The surface this binder covers is a mostly helical patch, with hydrophobic side chains set among charged ones, on a flowering-plant (Mesangiospermae) pre-mRNA-splicing factor Syf1/CRNKL1-like C-terminal HAT-repeats domain-containing protein. All structures and outcomes here are computed, and none has been confirmed by experiment.

Target: MEEDYGLLRRALDVYERAVKSVPPSEKLSIYEIYIDRAESLGFEKVRQIYEQAIESGLPDGDLKTLCMRFADKEGSVGEIDRARGLYMYASKFADPQSDSNFWKKCTNFEIVHGNEDTFREMLRIARFLSACSQRSNRDPLLILSDLIVTLTS

Starting minibinder: KKKKKKKLEKLIKKYRKIFKEAKRKSKGSGKGEKEEIFEELLEIYIELFELSLDDDDDDDDDEDELLAEMFKDLRILYKIFFKNLNSQ

The binder has 88 residues, and every higher number below belongs to the target. Initially, binder helix 2 lays Tyr45, Ile46 and Phe49 against target Leu123, while helix 3 brings Phe71, Arg75 and Tyr78 to target Ile111. Each mutant is built from and compared with the incumbent, the best design so far.

F38Y+E50D ranks about level with the starting design. In helix 2, residue 38 trades hydrophobic contact with Ile111 for a hydrogen bond to Asn108, and the shorter Asp50 keeps the salt bridge to Arg127 but loses the packing. Gains and losses may cancel.

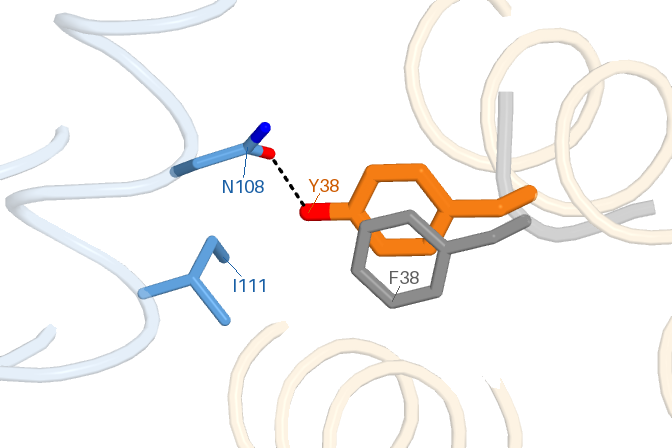
F38Y is shown with target Asn108 and Ile111, with the old side chain gray, the new one orange and target residues blue. These views use one predicted model apiece and draw its polar contacts as dashes; the description keeps to bonds found in a majority of the models.

A68V+S87N comes out far ahead in the prediction and becomes the incumbent. In helix 3, Ala68 touches only Glu116, whereas the larger valine also reaches Phe119 and Arg120. The pose shifts: binder Leu42 meets Lys104 and Asn108, Glu43 pairs with Lys104, and Tyr45 and Ile46 leave Leu123. Loop residue 87 has no lasting contact either way, so valine is the likelier cause, though neither substitution is tested alone.

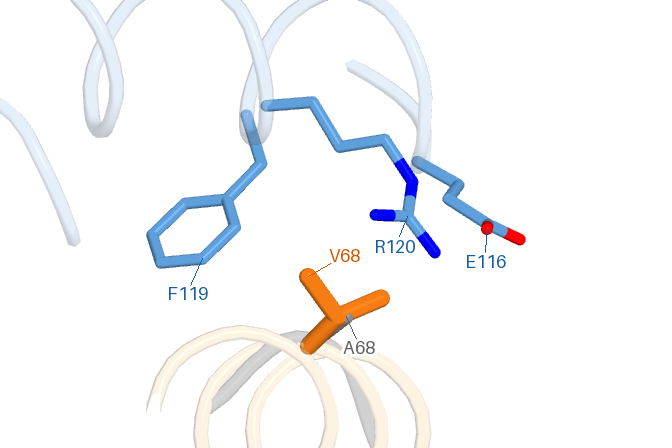
A68V is shown with target Glu116, Phe119 and Arg120, the old binder superimposed on the new pose.

D60S leaves the ranking essentially unchanged. Asp60, in helix 3, forms a salt bridge with Arg127, which serine only grazes, while binder Leu42 picks up Thr107. This charge pair appears dispensable.

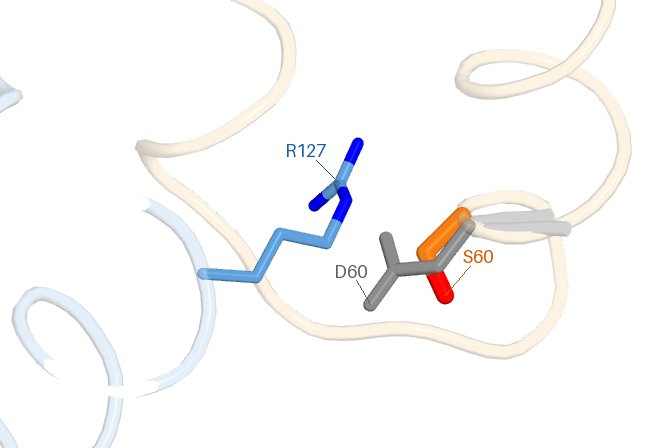
D60S is shown with target Arg127.

E43K+L74I ranks lower. Lysine at position 43 of helix 2 gives up the salt bridge to Lys104, while residue 74 in helix 3 still touches Ile111. The lost charge pair or the differently branched isoleucine could be responsible; this mutant cannot separate them.

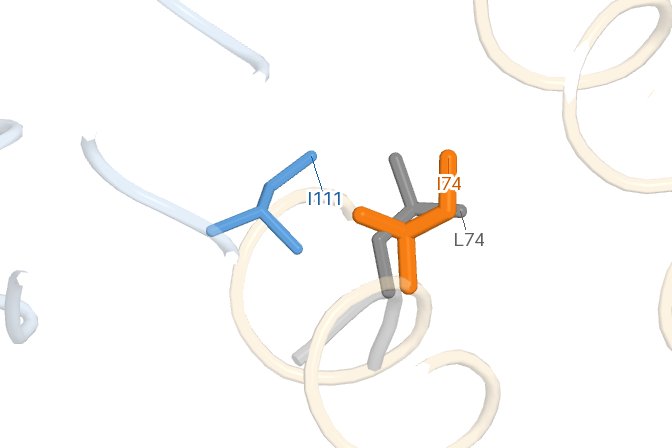
L74I is shown with target Ile111.

With K72E, the prediction hardly moves. Lys72 in helix 3 pairs with Glu116; glutamate instead puts like charges together but hydrogen-bonds to that residue's backbone, which may compensate.

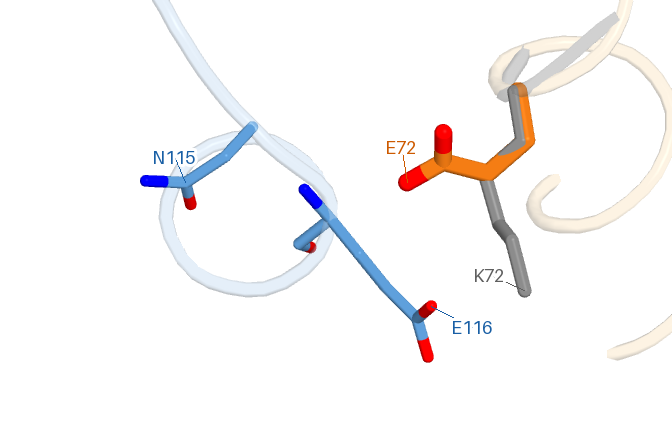
K72E is shown with target Asn115 and Glu116.

E39D+E43R ties with the incumbent. Both helix 2 glutamates originally pair with Lys104. Asp39 preserves its bridge, while Arg43 places a positive charge near the lysine. One acidic partner seems sufficient.

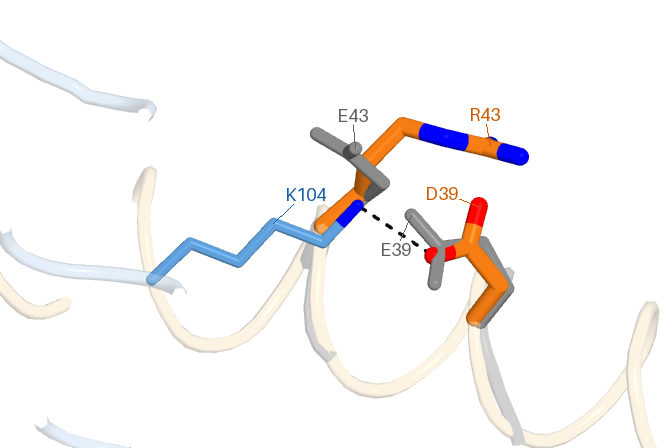
E39D+E43R is shown with target Lys104.

D55L makes no appreciable difference to the rank. This loop aspartate only brushes Gln134, and leucine finds no regular partner, so little is lost or gained.

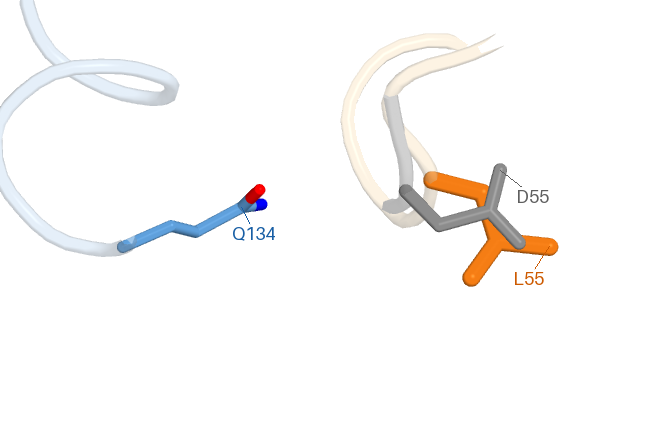
D55L is shown with target Gln134.

E43R alone also ranks about the same. Arginine loses the bridge to Lys104 and forms no stable replacement. Since a positive charge is tolerated here, suspicion for E43K+L74I moves toward the isoleucine, although lysine and arginine need not behave alike.

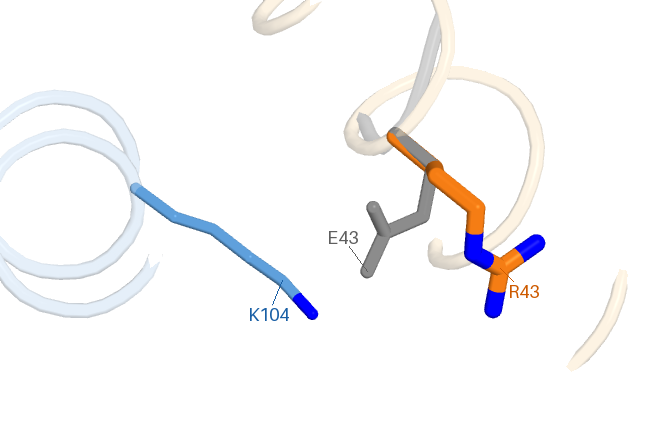
E43R is shown with target Lys104.

E39Q+E65K is predicted to bind far worse. Neutral Gln39 scarcely reaches Lys104, and Lys65 in helix 3 abandons the glutamate's salt bridge to Arg120. Binder Leu42 also loses Asn108, and Phe49 loses Met122. Removing acids that face basic target residues plausibly explains the drop, but their shares are unknown.

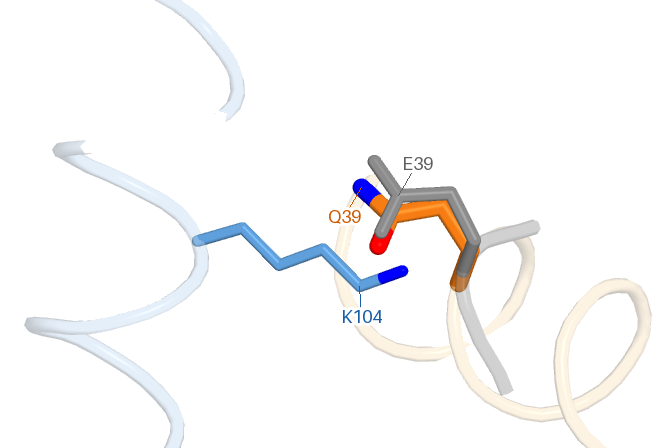
E39Q is shown with target Lys104, the old binder superimposed on the new pose.

F49P+L53M falls far behind in the prediction. In the incumbent's helix 2, Phe49 rests against Trp103, Met122, Leu123 and Ala126, while Leu53 touches Ala126 and Arg127 and makes backbone hydrogen bonds to Gln97, Ser130 and Gln134. The mutant cannot be placed reliably, so its contacts are unknown. Proline removes the aromatic ring and tends to break helices, making it the stronger suspect.

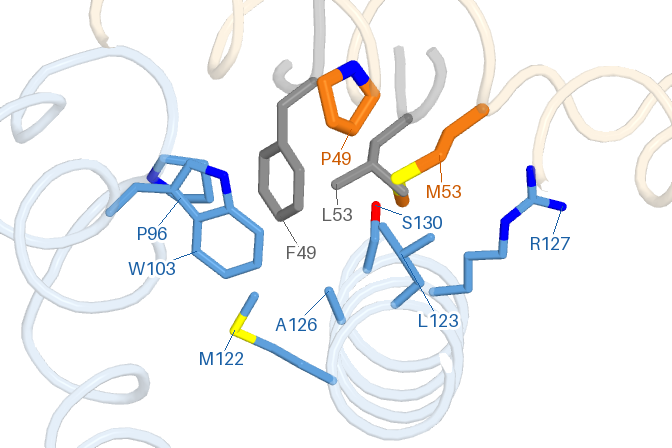
F49P+L53M is shown with target Pro96, Trp103, Met122, Leu123, Ala126, Arg127 and Ser130.

F49L is far inferior by the score. Leucine leaves the site around Trp103 and lies against Glu116, Phe119 and Arg120 instead, while binder Glu50 loses Gln97 and Ser100. Hydrophobicity alone is apparently insufficient: phenylalanine's size and flat shape seem to hold helix 2 in position.

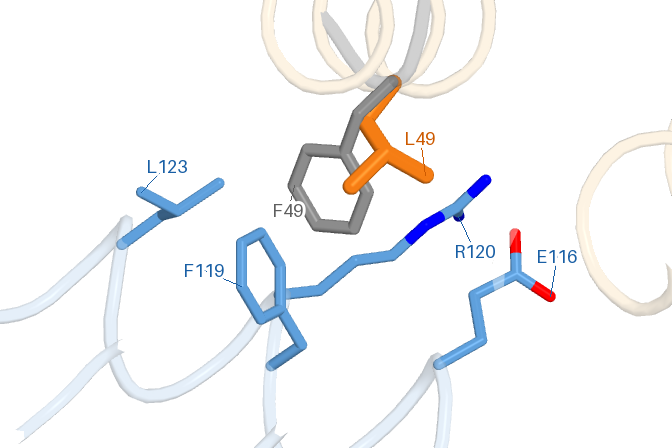
F49L is shown with target Glu116, Phe119, Arg120 and Leu123, the old binder superimposed on the new pose.

L74A ranks higher and becomes the incumbent, retaining A68V+S87N. Alanine still touches Ile111, and the other changes appear on helix 2: Tyr45 hydrogen-bonds to Thr107, Ile46 reaches Trp103, and Phe49 exchanges Met122 for Pro96. Less bulk at position 74 may let the binder settle more snugly, which would also fit the poorer showing of the mutant carrying isoleucine there.

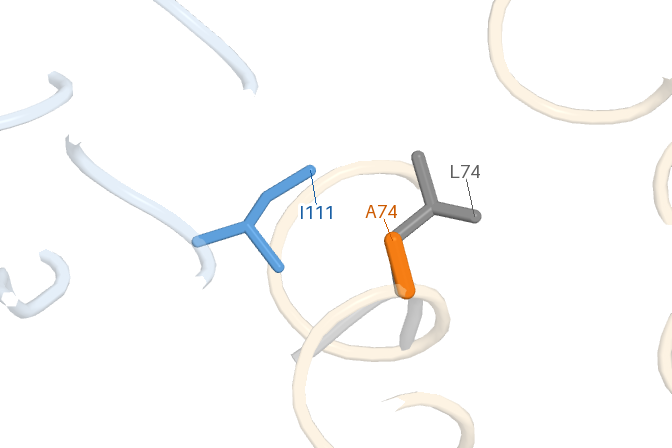
L74A is shown with target Ile111.

F49Y+E65L ranks far worse. Tyrosine keeps Trp103, Leu123 and Ala126 but loses Pro96, and Leu65 cannot pair with Arg120. Binder Arg75 gains a hydrogen bond to the Ile111 backbone, but Tyr45 loses its bond to Thr107, Glu50 its contact with Gln97, and Leu53 its backbone bond to Ser130. Either a hydroxyl in a hydrophobic site or the missing acid could account for the decline.

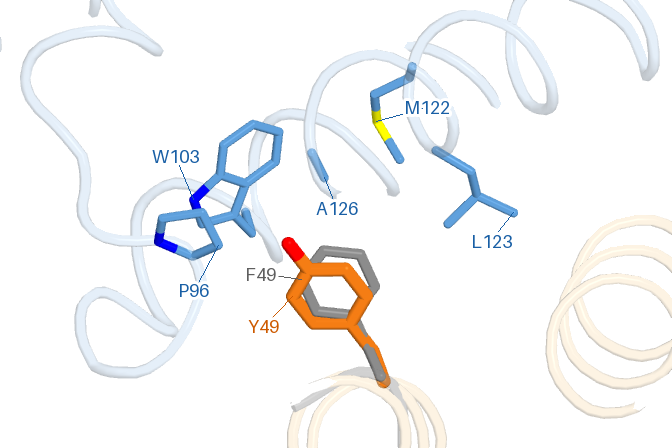
F49Y is shown with target Pro96, Trp103, Met122, Leu123 and Ala126.

For I46M, predicted binding is about unchanged. Methionine covers the same Ser100, Trp103 and Lys104 as isoleucine, although binder Leu53 loses its backbone bond to Gln134. This helix 2 position seems to accept either hydrophobic shape.

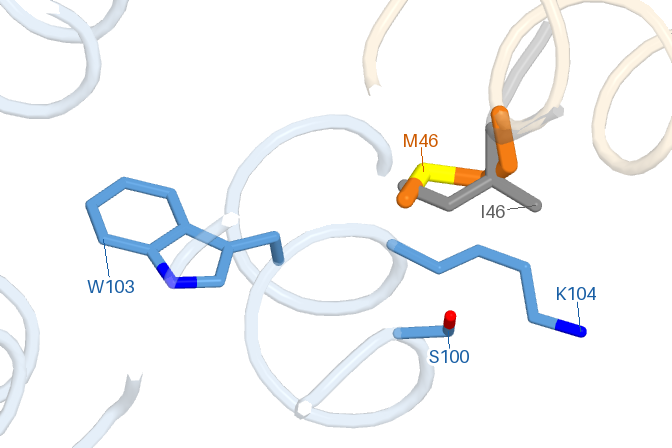
I46M is shown with target Ser100, Trp103 and Lys104.

F38Y, now on its own, finishes even with the incumbent. The ring keeps Ile111 and the hydroxyl bonds to Asn108. The added bond brings no clear benefit, perhaps because it merely replaces bonds to water.

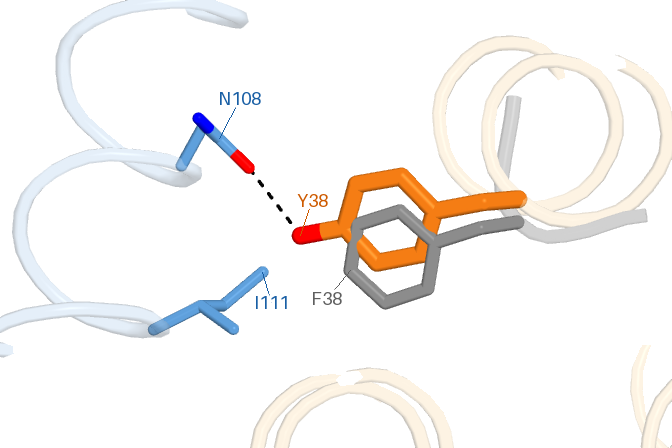
F38Y is shown with target Asn108 and Ile111.

S52Y+R75W ranks much lower. In helix 2, Tyr52 keeps the backbone hydrogen bond to Arg127 but lacks serine's side-chain bond. In helix 3, Trp75 still touches Ile111 but loses arginine's bond to the Gly114 backbone. Binder Glu63 gains a bridge to Arg127, while Tyr45 loses its bond to Thr107 and Leu53 pulls away from Pro96 and Ser130. Bulky rings replacing polar side chains may unseat the binder, though neither substitution is isolated.

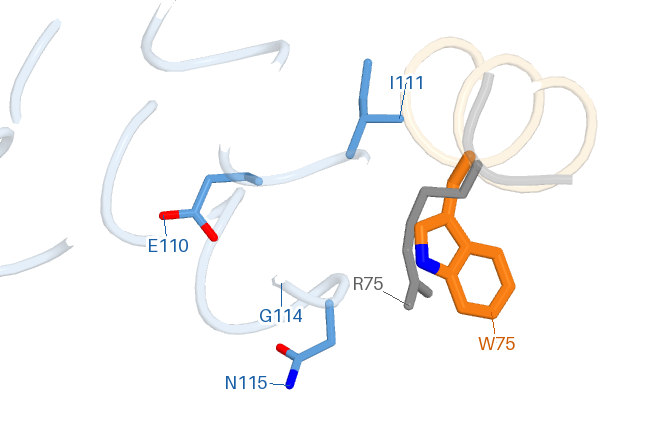
R75W is shown with target Glu110, Ile111, Gly114 and Asn115.

The best design overall carries A68V+L74A+S87N, ranks far above the start and has a confidently predicted interface.

Final design: KKKKKKKLEKLIKKYRKIFKEAKRKSKGSGKGEKEEIFEELLEIYIELFELSLDDDDDDDDDEDELLVEMFKDARILYKIFFKNLNNQ

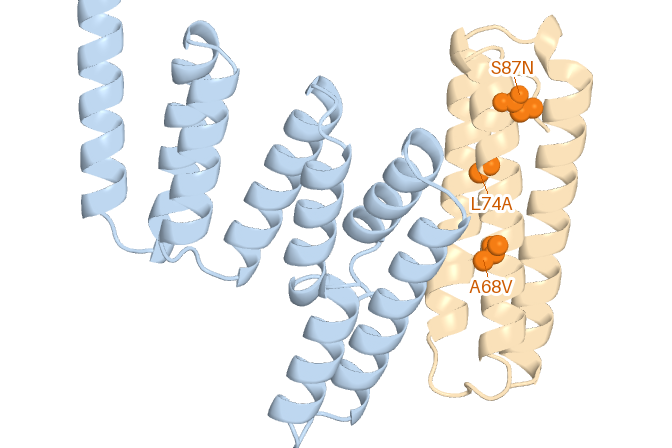
The final complex is shown with the target pale blue, the binder pale orange and side chains that differ from the start as orange spheres.

For this target, the predictions favor a hydrophobic interface carried by two helices. The clearest preference is phenylalanine at binder position 49, against target Pro96, Trp103, Leu123 and Ala126; every mutant replacing it ranks far lower, although only leucine is tested alone. Position 74 favors small alanine beside Ile111, and position 68 probably favors valine against Glu116, Phe119 and Arg120. Binder Tyr45, Leu67, Phe71 and Tyr78 complete the modelled packing but are never varied.

Around this core, paired substitutions suggest keeping an acid at 39 for Lys104, glutamate at 65 for Arg120, and the hydrogen bonds of Ser52 and Arg75. Positions 38, 43, 46, 55, 60 and 72 tolerate the alternatives tried, so not every salt bridge or hydrogen bond matters. The predictions argue against replacing Phe49 and, less certainly, against bulk at 74, large rings at 52 and 75, and removing the acids at 39 and 65.